# Fitting a minibinder to a Streptomyces oxidoreductase

A phenylalanine in a short helix near the target's N terminus offered a broad, oily ring, and several side chains of the starting design gathered around it. The target was an NAD(P)-dependent oxidoreductase from an unclassified Streptomyces, and the design was an 87-residue minibinder. Nothing here was measured; all structures and outcomes were predicted.

Target sequence: MQPFFDVIGSRTWRLGERPEQTNIVKILGNHLIACAIQSLGEAVSLAEGAGVDSGQFVELLTSTLFPGAVYAGYGSMIAERRYQPAGFTTILGRKDLHLALDAATDHDTPLPIGQLLHAVFDQAIADGHGADDWAVIAEQQPRRPPTAKDRDRGIGQPG

Starting binder sequence: GTYYEATSFEDAIIETDEDGYATLYVDGEEVDISLKLNEDDGDFDAVFYDENGELREGTLAPMAVMRLSPNTLRADAFLFSERPLPQ

Predicted complex (target, then binder):
């Protein structure tokens, strides 16, 4: 068993002394992840529409330009259309987005992508995806025809 | 003062039991920290002893999470916020 102070002491950044400074860093980190999810959803959708296999597309990009866990993890979820079990729910994602938009107002610092995501998250929850992983917002984009596995997961049902 | 520390490591695993108590593994080795899931925000209430043996409390917020099973999360980073030391 290793001490926690050894873990945090090796690669840590002191962000600030006030709770609002620490909360804003968390909120903005999640905001950046939500932006990555949306952009991945758009890119996967367009790649599929152009006849590019989305699994290969994601593997190529995450082996070259974007080797981090955010793009690889959410990219694979989106390519496989796998949104359960949720790592971070759509409901929690919308809550963090609202906090980011409130902070933007408080500091007179606009988040135009955040405004777009607000409508996206509202739609996902209205569609019944509140308990799915927040990567499910990618399903608002046109997708490849559903496989049997997708349909077993409840994906690809007609209107 | 209270502050967040961001820590980045690979193979950070959190295993949470049915009562919300969790175990943190970093690089496959268990970390000496007490964690309790807060389902309202998905973060963990954290308690540990520092290098001087003093009790420290805070919040551990896993970032870039992927759920491996109902009980197991992988996180690529943590944001840690601690409370002031008790007097």
């Amino acid at each position: 068993m290793q001490p926690f102070f050894d873990v945090i002491g090796s690669r840590t950044w002191r962000l600030g002394e006030r709770p609002e400074q620490t909360n804003i860093v968390k909120i903005l980190g999640n905001h950046l992840i939500a932006c990555a999810i949306q952009s991945l959803g758009e890119a996967v959708s367009l790649a599929e529409g152009a006849g590019v296999d989305s699994g290969q597309f994601v593997e190529l990009l995450t082996s070259t330009l974007f080797p981090g866990a955010v793009y690889a993890g959410y990219g694979s979820m989106i390519a496989e259309r796998r949104y359960q079990p949720a790592g971070f729910t759509t409901i929690l994602g919308r809550k963090d987005l609202h906090l980011a938009l409130d902070a933007a107002t408080d500091h007179d610092t606009p988040l135009p992508i955040g405004q777009l995501l607000h409508a996206v998250f509202d739609q996902a929850i209205a569609d019944g995806h509140g308990a799915d992983d927040w990567a499910v917002i990618a399903e608002q984009q046109p997708r490849r025809p559903p496989t049997a596995k997708d349909r077993d997961r409840g994906i690809g049902q007609p209107g | 003062g209270t502050y967040y520390e961001a820590t980045s490591f690979e193979d950070a695993i959190i295993e949470t039991d049915e009562d919300g108590y969790a175990t943190l593994y970093v690089d496959g080795e268990e970390v000496d920290i007490s964690l309790k899931l807060n389902e309202d925000d998905g973060d963990f209430d954290a308690v540990f002893y520092d290098e001087n043996g003093e009790l420290r409390e805070g919040t551990l917020a896993p970032m870039a999470v992927m759920r491996l099973s109902p009980n197991t999360l992988r996180a690529d980073a943590f944001l840690f916020s601690e409370r002031p030391l008790p007097q």

Each step mutated the binder and was compared with the baseline, the best design up to that point.

## The target's central helix and N terminus

When p.Leu79Trp was modeled in step 1, the complex was stabilized, and the variant became the baseline. Leucine, on a binder strand, had touched target Val25 and Lys26 in the helix at the center of the site. Tryptophan kept those contacts and reached target Gly29, probably covering surface left open by glycine's lack of a side chain.

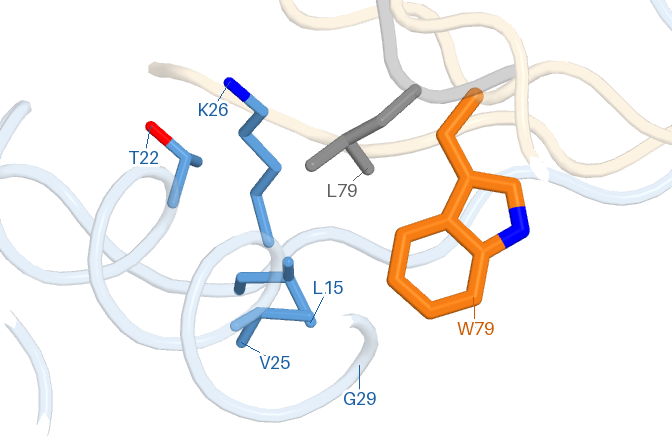
Binder p.Leu79Trp near target Val25, Lys26 and Gly29, with the old side chain gray, the new one orange and target residues blue. The close-ups each come from a single predicted structure, whose polar contacts are dashed; the description keeps to bonds found in a majority of the models.

The p.Val31Phe variant of step 2 was predicted to bind worse and was dropped. Like valine, the ring in this binder loop lay against target Gln2, Phe4 and Val7. Some packing appeared elsewhere, but binder Val26 and Glu29 lost their backbone hydrogen bonds to target Gln2, suggesting that the bulk disturbed the loop.

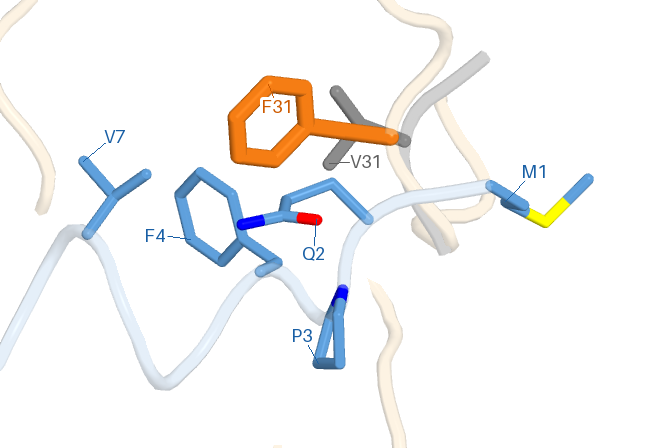
Binder p.Val31Phe near target Gln2, Phe4 and Val7.

Step 3 flagged p.Val31Trp as probably looser than the baseline in the model. The larger ring moved to target Pro3, Phe5 and Ile8, the binder shifted, and the same hydrogen bonds disappeared. Tryptophan apparently did not fit where valine had sat.

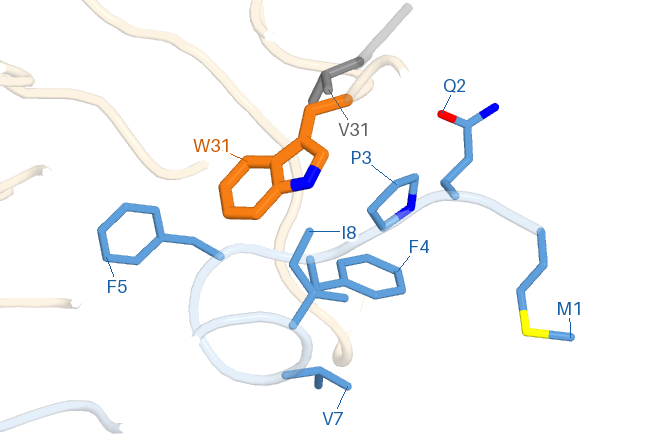
Binder p.Val31Trp near target Pro3, Phe4, Phe5 and Ile8.

Due to p.Val65Pro and p.Trp79Leu in step 4, the predicted interaction was severely undermined. Binder Val65 had rested on target Gly87 and binder Trp79 on the central helix, but the variant could not be placed reliably. Since the starting design had tolerated leucine, proline's constraint on the loop was a plausible cause.

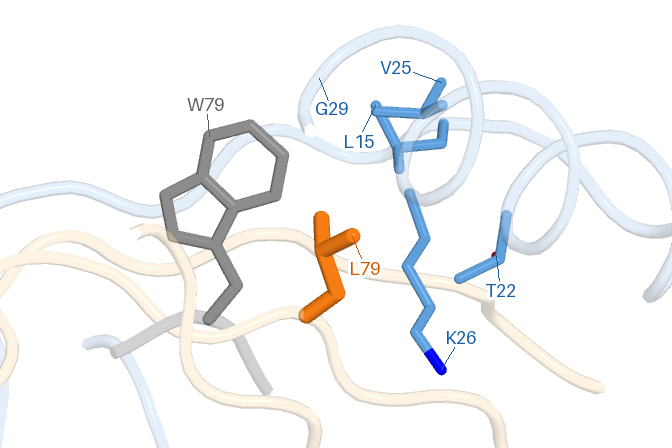
Binder p.Trp79Leu near target Val25, Lys26 and Gly29.

For this binder, p.Ile33Val in step 5 helped predicted binding and was carried forward. The smaller loop residue still touched target Phe4, while binder Tyr4 gained backbone hydrogen bonds with target Leu15 and Gly16. Trimming the side chain may have let the binder's first strand settle against the target's strand.

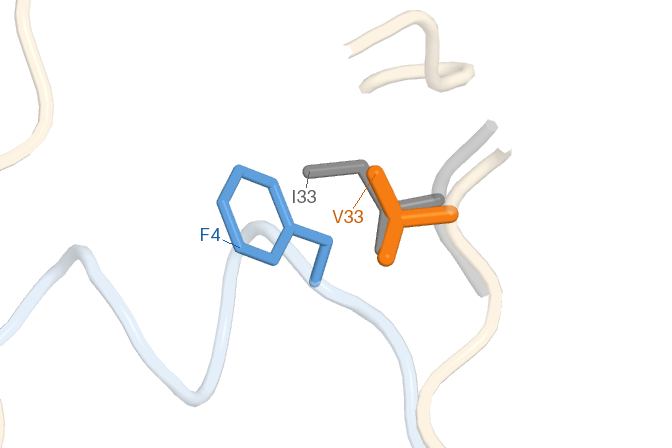
Binder p.Ile33Val beside target Phe4.

When p.Val31Phe was modeled on this baseline in step 6, the complex was strongly destabilized. The ring again had valine's partners, but binder Thr7 lost target Arg11 and Thr12, and binder Phe9 lost target Ile8. Bulk in the loop seemed to pry the first strand away.

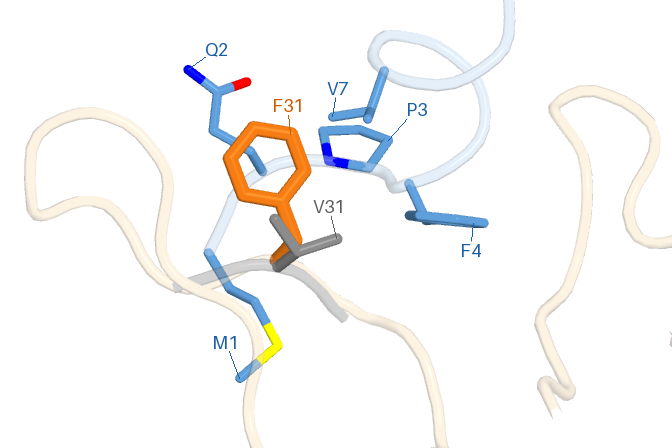
Binder p.Val31Phe alongside target Gln2, Phe4 and Val7.

The step 7 variant, with p.Val31Phe, p.Asp40Glu and p.Leu85Glu, was predicted to bind far worse and was discarded. Binder Phe31 traded target Phe4 for Pro3, and binder Glu40 kept the backbone hydrogen bond to target Lys95. Binder Glu85 gave up leucine's contact with target Asn23. The blame could not be divided among these loop mutations.

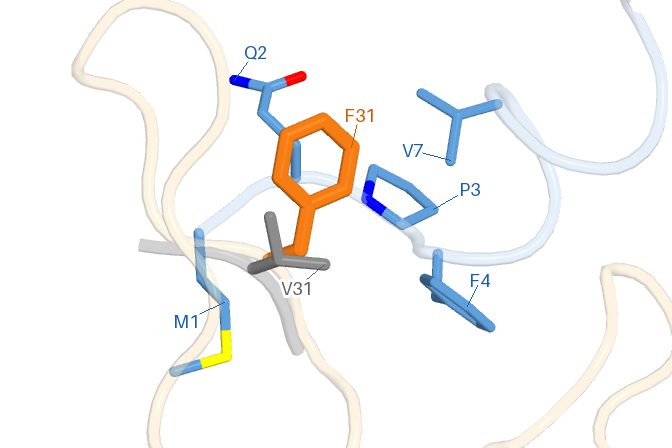
Binder p.Val31Phe near target Gln2, Pro3, Phe4 and Val7.

Step 8 flagged p.Val31Phe, p.Asp32Asn and p.Met63Phe as probably far tighter in the model, and all three entered the baseline. On a binder strand, Met63 had touched only target Gly29, whereas phenylalanine spread across target Lys26, Gly29, Asn30 and Ile33. Binder Phe31 and Asn32 lost contact with target Gln2. A flat ring over the helix's glycine was the likeliest source of the gain, although no variant isolated it.

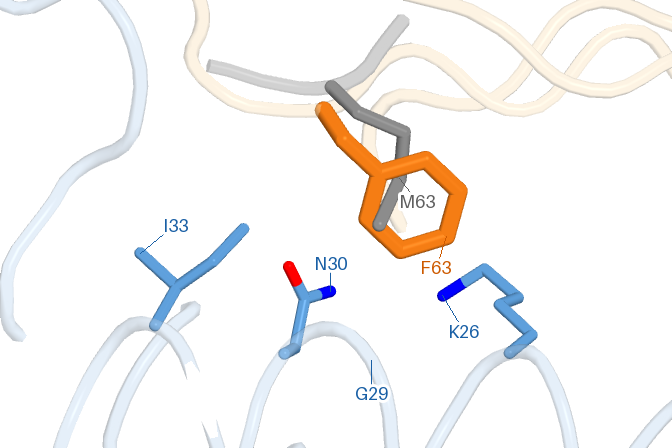
Binder p.Met63Phe near target Lys26, Gly29, Asn30 and Ile33.

## The neighboring helix and loop

With p.Phe63His, p.Val65Thr and p.Arg67Ile in step 9, the computed interaction was badly undermined, leaving no dependable arrangement of the partners. The first two made hydrophobic contacts more polar. The third removed an arginine that had leaned on target Pro85 and hydrogen-bonded to the backbone of target Ala86. Any of these could have mattered.

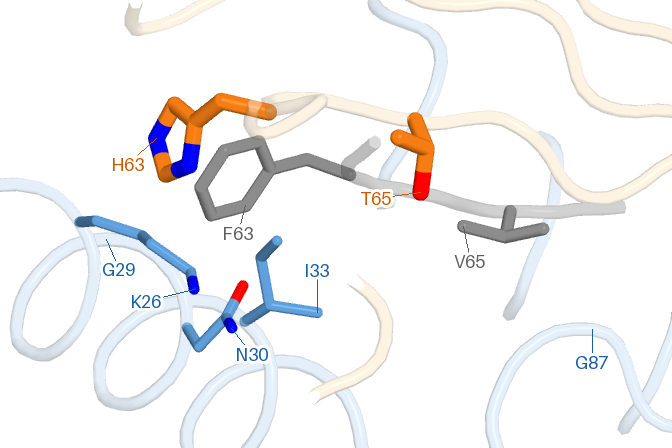
Binder p.Phe63His and p.Val65Thr with target Lys26, Gly29, Asn30, Ile33 and Gly87.

In step 10, p.Met66Leu and p.Trp79Asp greatly hindered predicted binding, and the binder's position became uncertain. Flexible binder Met66 had lain along target Gly73, Tyr74 and Met77, while binder Trp79 by then touched target Phe4. Branched leucine may have fitted poorly, and aspartate probably brought a charge into oily surroundings.

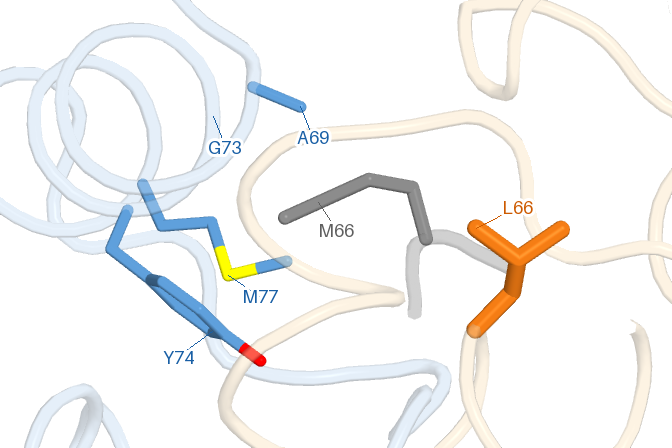
Binder p.Met66Leu, laid onto the earlier design's pose, near target Gly73, Tyr74 and Met77.

## The paired strands and surrounding contacts

When p.Ser8Phe and p.Asn32Asp were modeled in step 11, the complex was stabilized, and both were kept. Binder Phe8 preserved serine's backbone pairing with target Arg11 and lay against that residue and target Trp13, both good partners for an aromatic ring. Restored binder Asp32 regained its backbone hydrogen bond with target Gln2, and binder Glu10 formed a salt bridge with target Arg11. Either mutation could have driven the gain.

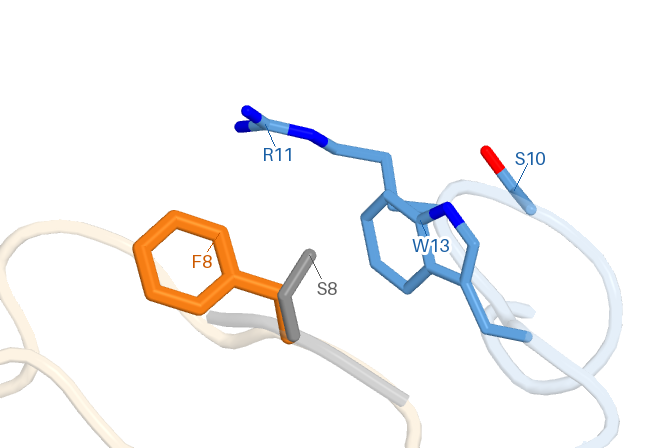
Binder p.Ser8Phe near target Ser10, Arg11 and Trp13.

The p.Glu10Asp variant of step 12 was expected to bind far worse and was dropped. This loop residue kept its charge but lost the salt bridge to target Arg11. Aspartate, one methylene shorter, apparently could not reach.

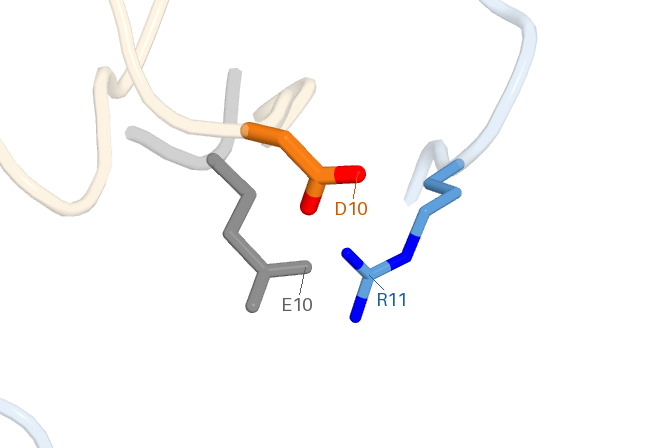
Binder p.Glu10Asp beside target Arg11.

Step 13 flagged p.Tyr3Gln with p.Phe9Thr as probably far looser in the model, with no trustworthy placement. On the first strand, binder Tyr3 had covered target Arg14, and binder Phe9 had met target Phe4 and Val7. Smaller polar side chains presumably could not replace that aromatic packing.

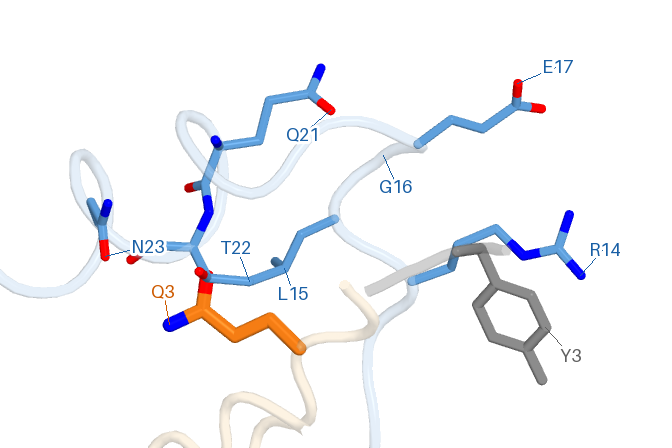
Binder p.Tyr3Gln, laid onto the earlier design's pose, near target Arg14, Leu15, Gly16 and Glu17.

Due to p.Tyr3Phe, p.Phe8Tyr and p.Phe63Tyr in step 14, the predicted interaction was sharply weakened. Binder Phe3 added target Gly16 and Glu17, but binder Tyr8 stopped packing against target Arg11, whose salt bridge also vanished. Binder Tyr63 hydrogen-bonded to the backbone of target Lys26 yet left target Gly29. The added hydroxyls may have displaced well-seated rings.

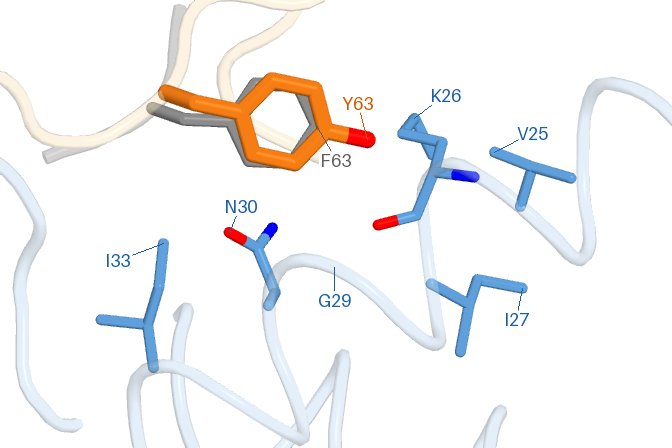
Binder p.Phe63Tyr near target Lys26, Gly29, Asn30 and Ile33.

For this binder, p.Tyr3Phe, p.Glu51Asp and p.Trp79Arg in step 15 greatly hindered modeled binding, and no convincing complex emerged. Binder Tyr3 had touched target Arg14, binder Glu51 target Phe5, and binder Trp79 target Phe4 and Ile8. Arginine's charge beside that last hydrophobic pair was a plausible, unproven cause.

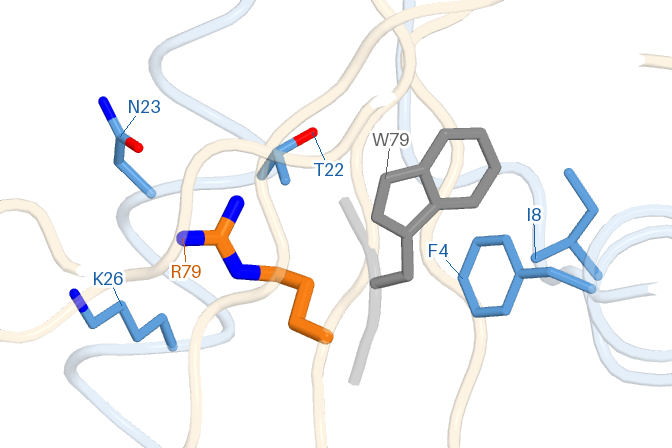
Binder p.Trp79Arg near target Phe4, Ile8 and Lys26.

When p.Phe9Leu, p.Val65Gln and p.Leu85Lys were modeled in step 16, the complex was greatly destabilized. Binder Gln65 added target Phe88 to Gly87, while binder Lys85 lost leucine's glancing contacts with target Arg14 and Glu17. Binder Leu9 kept target Val7 but lost Phe4, as did binder Trp79. Those losses may have outweighed the new packing.

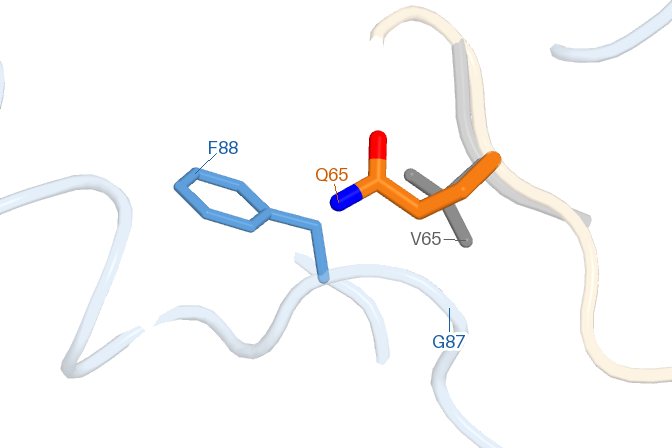
Binder p.Val65Gln near target Gly87 and Phe88.

The step 17 variant, with p.Glu5Leu and p.Glu10His, was predicted to bind far worse and was set aside. Binder Leu5 only grazed target Thr12, where glutamate had packed, and binder His10 made no salt bridge. Binder Tyr4 also lost its backbone bonds to target Leu15 and Gly16, suggesting that the strand pairing had frayed.

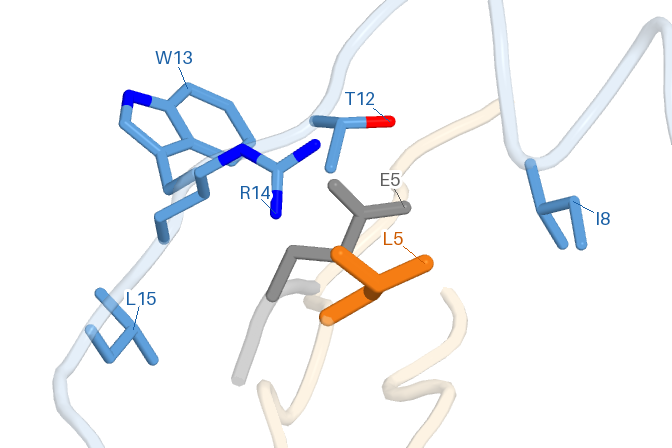
Binder p.Glu5Leu near target Thr12, Trp13 and Arg14.

Step 18 flagged p.Asp40Glu alone as probably far looser than the baseline in the model. Its backbone hydrogen bond to target Lys95 survived, so the local contact did not explain the result. Elsewhere, the salt bridge to target Arg11 was among the contacts lost.

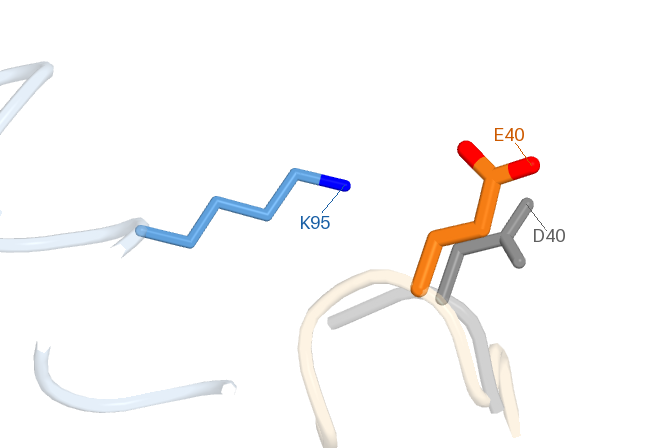
Binder p.Asp40Glu beside target Lys95.

## The whole interface

The best design came from step 11 and was predicted to bind far better than the start. It carried p.Ser8Phe, p.Val31Phe, p.Ile33Val, p.Met63Phe and p.Leu79Trp.

Final binder sequence: GTYYEATFFEDAIIETDEDGYATLYVDGEEFDVSLKLNEDDGDFDAVFYDENGELREGTLAPFAVMRLSPNTLRADAFWFSERPLPQ

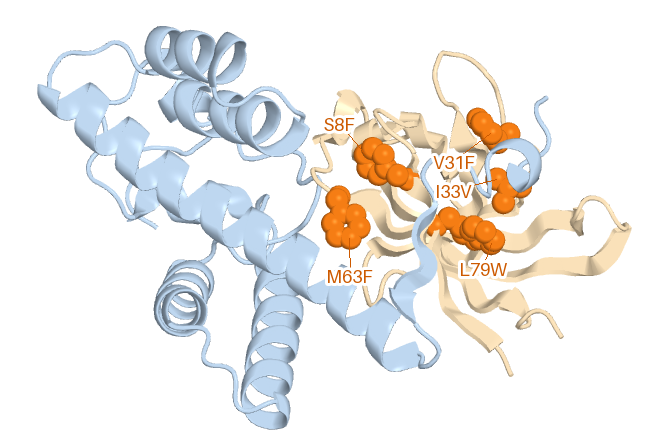
The final complex, with the target pale blue, the binder pale orange and side chains that differ from the start as orange spheres.

The predictions favored a hydrophobic cluster around target Phe4, including binder Phe9, Trp79 and a compact Val33. They favored phenylalanine at binder position 63 over target Gly29, with binder Val65, Met66 and Arg67 retained nearby. They also favored backbone pairing along target Arg11 to Gly16, supported by binder Tyr3, Phe8 and a Glu10 long enough to reach the arginine.

They disfavored shortening binder Glu10, lengthening binder Asp40 and enlarging binder position 31 on its own; phenylalanine there featured in a gain only alongside binder Phe63. On the less direct evidence of combined mutations, they also disfavored charge at binder position 79, proline at 65 and polar replacements for the rings at 9 and 63.